# Mutations in a minibinder against MoaD

The target was molybdopterin synthase subunit MoaD from an unclassified Alteromonas.

Target sequence: MNVTVKTFAQLREITQEGCFTLTLPDNATNMGDVISLLKSRSNNWAQALGASNSEKVDMGSNSNVLMARNQQLCDTKTLIQAGDELAFFPPVTGG

Starting minibinder: SPEDLSDAELEAIVREMAESEGPYAAFLQLYRRLRSREMRRRLLRAWFRRLREFDPAFEGMTEDDLNFYSPLIEQEVAQ

All structures and outcomes described here were computed, and none was measured in an assay.

## The binder's loop and its flanking helices

Round 1 introduced D64F, and predicted binding was weaker. Binder Asp64, in helix 4, had made no consistent contact with the target, yet with phenylalanine there the complex could not be modelled reliably. The contacts did not explain the loss.

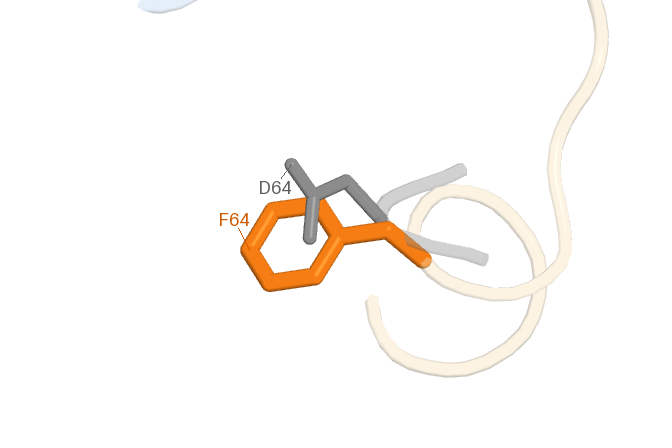
D64F, with the old side chain in gray and the new one in orange; target residues, blue in the close-ups, are too distant to appear here. Each close-up shows one of several predicted models, with close polar atoms joined by dashes; only those that persist from model to model count as bonds in the text.

In round 2, E59P and M61F together gave a design predicted to bind worse. In the binder's loop, Glu59 had grazed target Ala9, Gln10 and Glu13, while Met61 had rested against Ala9. The variant's placement was uncertain. Proline may have restricted the loop's backbone, but the two effects could not be separated.

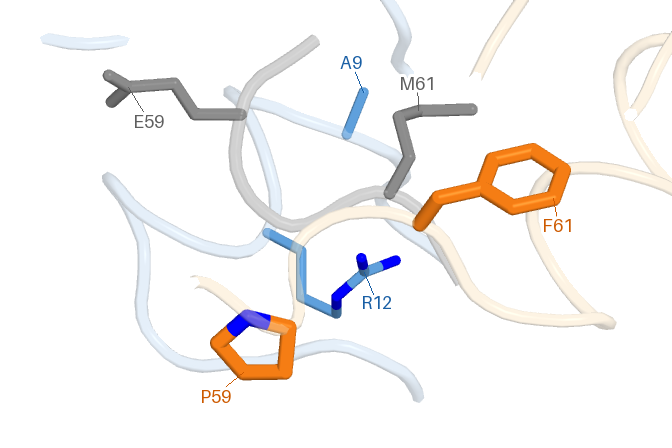
E59P and M61F laid onto the earlier design's pose, with target Ala9 and Arg12.

Round 3 tested G60S, which strengthened predicted binding and was kept. Serine preserved this loop position's backbone hydrogen bond to target Arg12 and added contact with target Glu13. A small polar side chain plausibly suited this charged helical surface, although binder Ile73 lost its contact with target Val92.

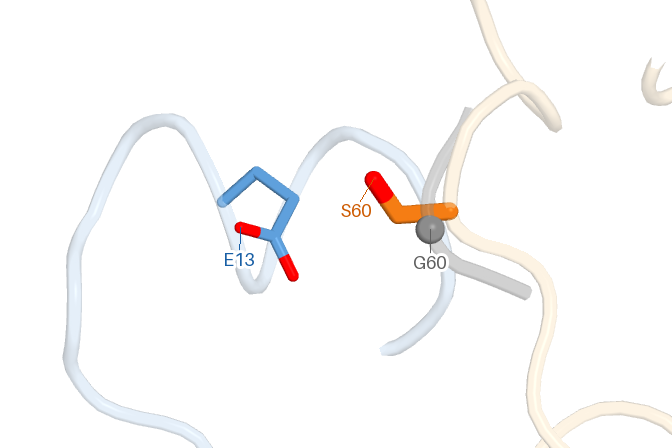
G60S beside target Glu13.

With F48R in round 4, the design was expected to be a much weaker binder. Phe48, in binder helix 3, had lain against target Val92, and the arginine variant could not be positioned with confidence. Placing a charge against this nonpolar side chain was probably costly.

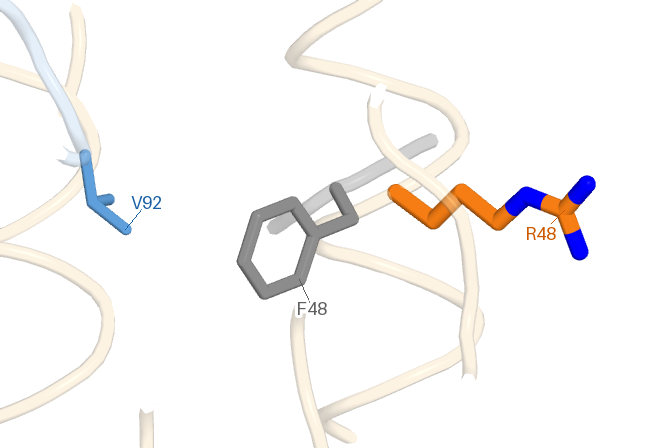
F48R laid onto the earlier design's pose, with target Val92.

## Helix 4 and the loop before it

Round 5 combined D65F and L72Y, and predicted binding was far weaker. In binder helix 4, Asp65 had touched target Phe8 and Ala9, hydrogen-bonded to the Ala9 backbone and formed a salt bridge with Arg12. Binder Leu72 had sat against target Phe89. No dependable arrangement emerged for the variant. Phenylalanine could not supply the aspartate's polar bonds, though the tyrosine may also have contributed.

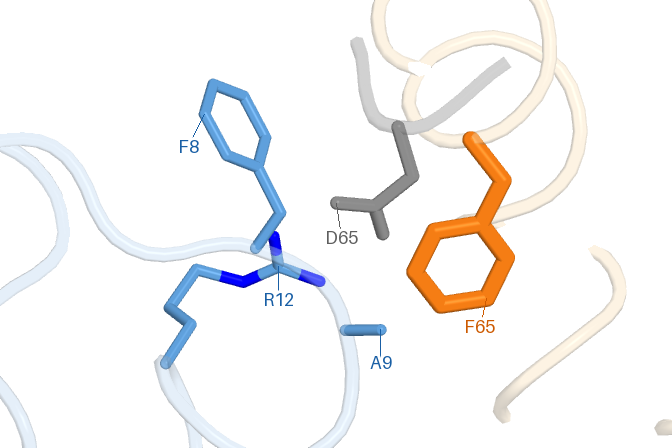
D65F laid onto the earlier design's pose, with target Phe8, Ala9 and Arg12.

D65I alone, in round 6, was also predicted to bind much worse. The binding geometry again became uncertain. This isolated the importance of binder Asp65 and suggested that nonpolar bulk could not replace a carboxylate paired with both target Arg12 and the Ala9 backbone.

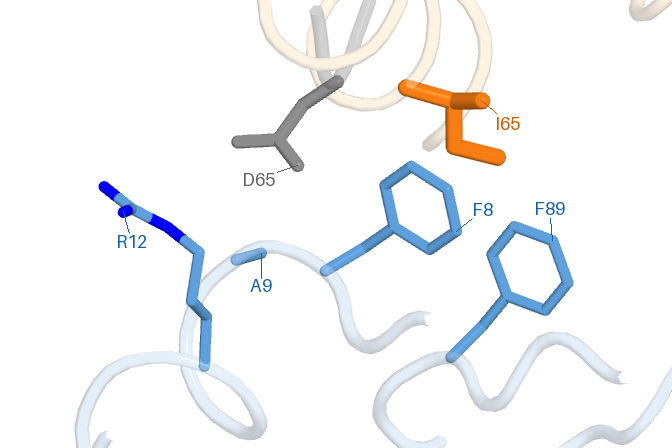
D65I with target Phe8, Ala9, Arg12 and Phe89.

Round 7 paired A57H with D64G and yielded a far weaker predicted binder. Ala57, in the binder's loop, had shared a backbone-to-backbone hydrogen bond with target Gln10 and nestled against Pro90, whereas binder Asp64 had only brushed target Phe8. The variant lacked a reliable fit. Histidine may have crowded the close backbone approach, or glycine may have loosened helix 4.

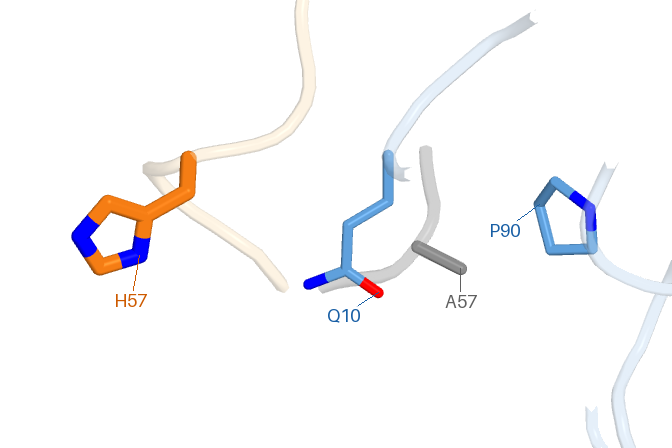
A57H laid onto the earlier design's pose, with target Gln10 and Pro90.

For S60N with D64E in round 8, predicted binding was stronger, and both mutations were carried forward. Binder Asn60 kept the contact with target Glu13 and hydrogen-bonded to it, while the backbone bond to Arg12 was no longer seen. Binder Glu64, like the aspartate, only skimmed target Phe8. An amide donor suits a glutamate partner, but neither mutation was tested alone.

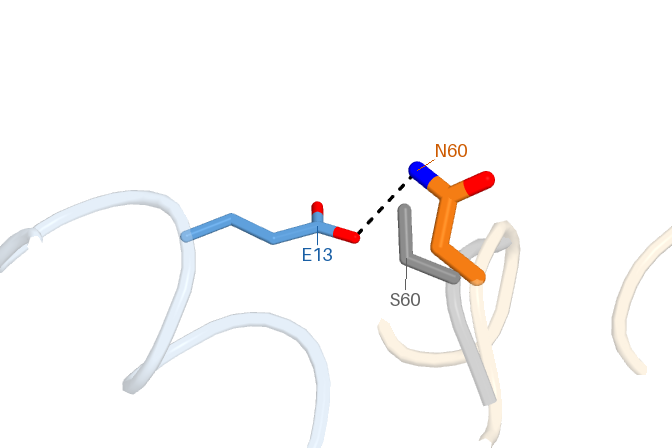
S60N beside target Glu13.

Round 9 brought M61F and P71V, a pair predicted to bind better than the best design so far, and both were retained. Binder Met61 had by then only grazed target Ala9, and Phe61 made no lasting contact. In helix 4, Val71 settled against target Gln71, which the proline had scarcely reached. Removing proline may also have regularized the helix, though the gain belonged to the pair. M61F, also present in round 2, was evidently tolerated in this setting.

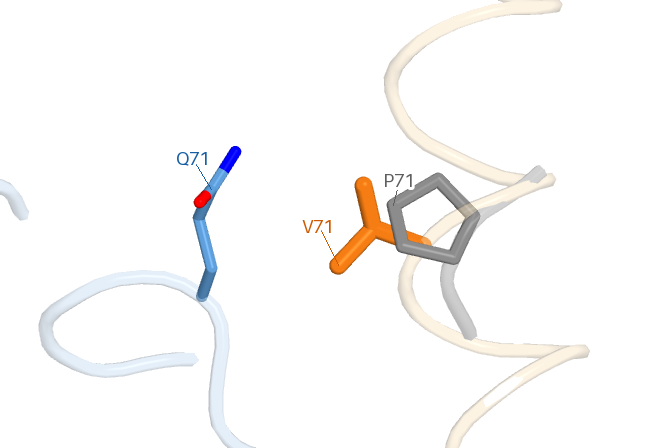
P71V beside target Gln71.

After A57Y and D65L in round 10, predicted binding was much weaker. Binder Ala57 had lain against target Gln10 and Pro90, with its backbone bonded to Gln10, and binder Asp65 had held target Ala9 and Arg12. The variant could not be placed reliably. Losing the carboxylate might have sufficed, as in round 6, so the cost of the bulky tyrosine remained unknown.

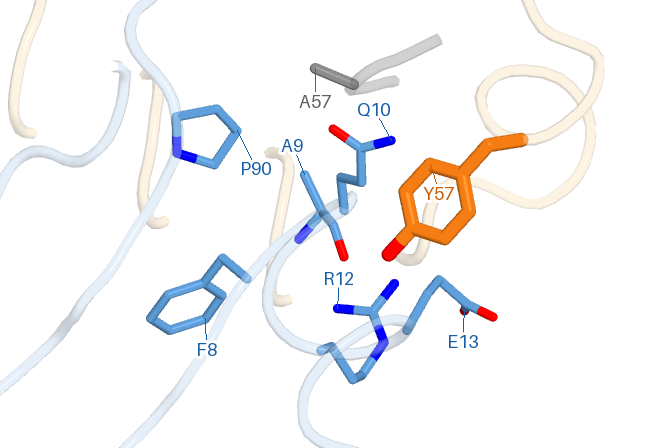
A57Y laid onto the earlier design's pose, with target Phe8, Ala9, Gln10, Arg12, Glu13 and Pro90.

## Helix 3 and the far end of helix 4

Round 11 made F48L, which was expected to be a stronger binder and became the best design so far. Leucine maintained the nonpolar contact with target Val92. Neighboring binder Trp47 gained a hydrogen bond to the Val92 backbone, while binder Ala57 lost its packing against target Gln10. Unlike arginine, leucine kept the site hydrophobic, and its smaller size may have let the tryptophan approach.

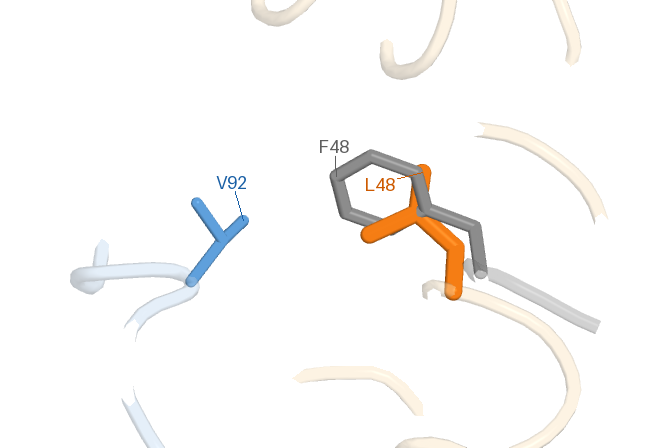
F48L beside target Val92.

In round 12, W47F and the reversion V71P were together predicted to bind worse. Binder Phe47, lacking the indole NH, lost the bond to the target Val92 backbone, and binder Pro71 no longer held target Gln71. Binder Gln75 also lost its bond to the Gln71 backbone, and binder Phe54 left target Gly95. Renewed contacts from binder Ala57 and Ile73 to target Gln10 and Val92, respectively, apparently did not compensate. Either mutation could have been responsible.

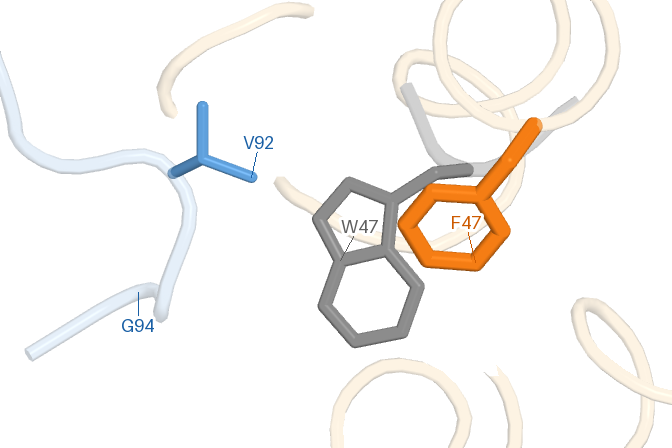
W47F with target Val92 and Gly94.

Round 13 changed helix 4 with Q75R, and predicted binding became far weaker. Binder Gln75 had hydrogen-bonded to the backbone of target Gln71, and arginine bonded to the backbones of both Asn70 and Gln71. Elsewhere, binder Trp47 traded its hydrogen bond to target Val92 for simple packing, and binder Asp65 lost packing against target Ala9. Binder Ala57 and Asn60 gained contacts with target Gln10 and Arg12, respectively. The longer, charged side chain may have shifted the binder, but these mixed changes did not clearly explain so large a loss.

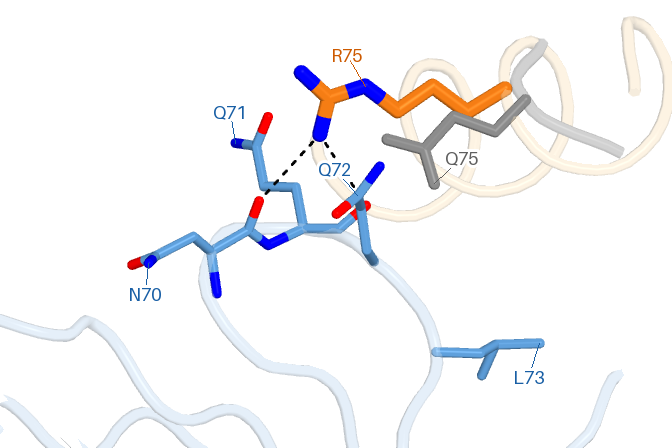
Q75R with target Asn70, Gln71, Gln72 and Leu73.

## Positions in helix 1, the loop and helix 4

D55N and S70A, in round 14, left predicted binding essentially unchanged and were not adopted. Neither binder position, 55 in the loop or 70 in helix 4, engaged the target consistently before or after.

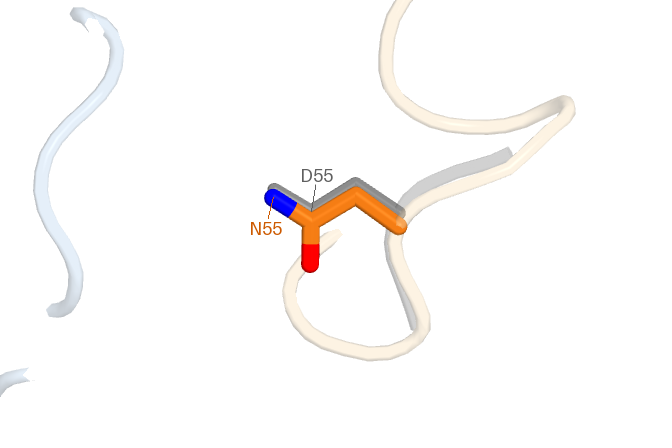
D55N, with no target residue near enough to be drawn.

Round 15 tried I13V, with about the same predicted binding, so isoleucine stayed. Neither side chain at this position in binder helix 1 had a stable target contact. Binder Phe54 and Asn60 lost their packing against target Gly95 and Glu13, respectively, at no evident cost.

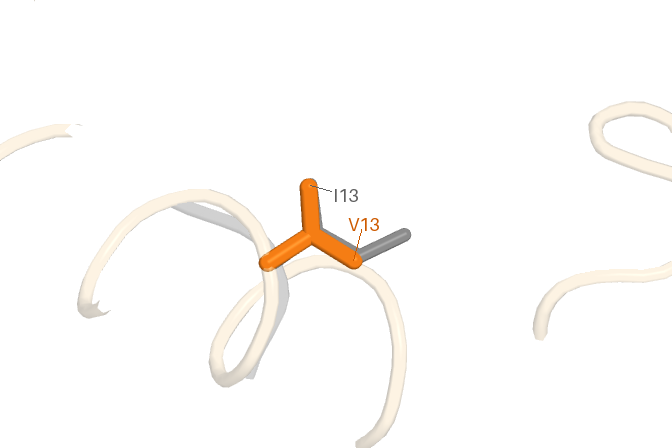
I13V, with no target residue within drawing range.

Round 16 combined D55N with E59R, and the design was expected to be a weaker binder. Binder Asn55 gained a hydrogen bond to the target Val92 backbone, while binder position 59 remained without a persistent partner. Binder Tyr24 newly touched target Met59 and Gly60, and binder Tyr69 also reached that methionine. These added contacts did not account for the decline. Since D55N had seemed harmless in round 14, the charge reversal was the likelier cause, though it was not isolated.

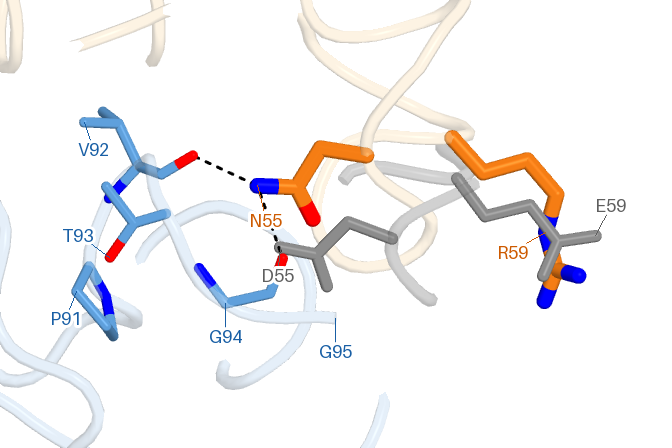
D55N and E59R with target Pro91, Val92, Thr93, Gly94 and Gly95.

## The final complex

The best design overall came from round 11 and carried F48L, G60N, M61F, D64E and P71V. Its interface was modelled with confidence, and it was predicted to bind far better than the starting design.

Final sequence: SPEDLSDAELEAIVREMAESEGPYAAFLQLYRRLRSREMRRRLLRAWLRRLREFDPAFENFTEEDLNFYSVLIEQEVAQ

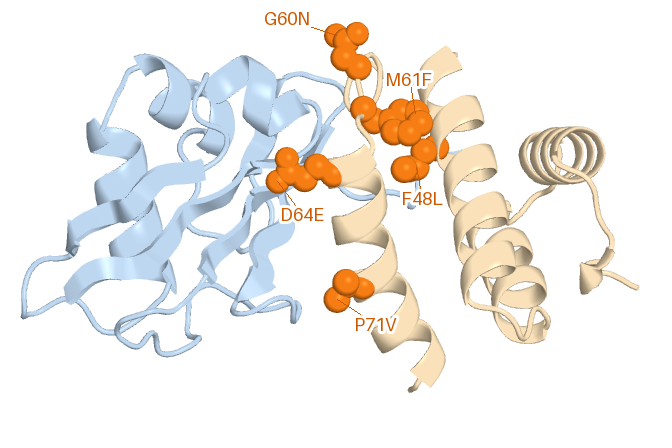
The final complex, with the target in pale blue, the binder in pale orange and the side chains that differ from the start as orange spheres.

## What the predictions favor

The predictions favor hydrophobic and aromatic cover for the target's C-terminal stretch. Binder Tyr24, Leu48, Leu51, Phe58 and Tyr69 surrounded target Val92, while binder Phe68 and Leu72 covered target Phe89. At position 48, leucine was preferred to phenylalanine, and arginine was strongly disfavored. The target's backbone here also accepted hydrogen bonds, at Val92 from binder Trp47 and at Pro90 from binder Tyr69.

Against target residues 8 to 13, the predictions favor precise polar partners. Binder Asp65 had the clearest support, as every design that replaced it with a hydrophobic residue fared far worse. A small polar residue suited binder position 60 beside target Glu13. Alanine at 57 and an acidic residue at 64 were the safer choices, although the evidence came mostly from paired mutations.

Near target Gln71, the predictions favor binder Gln75 and, less certainly, Val71. They argue against arginine at binder position 75, phenylalanine at 64 and, tentatively, proline or arginine at 59. Added hydrogen bonds did not by themselves guarantee stronger predicted binding.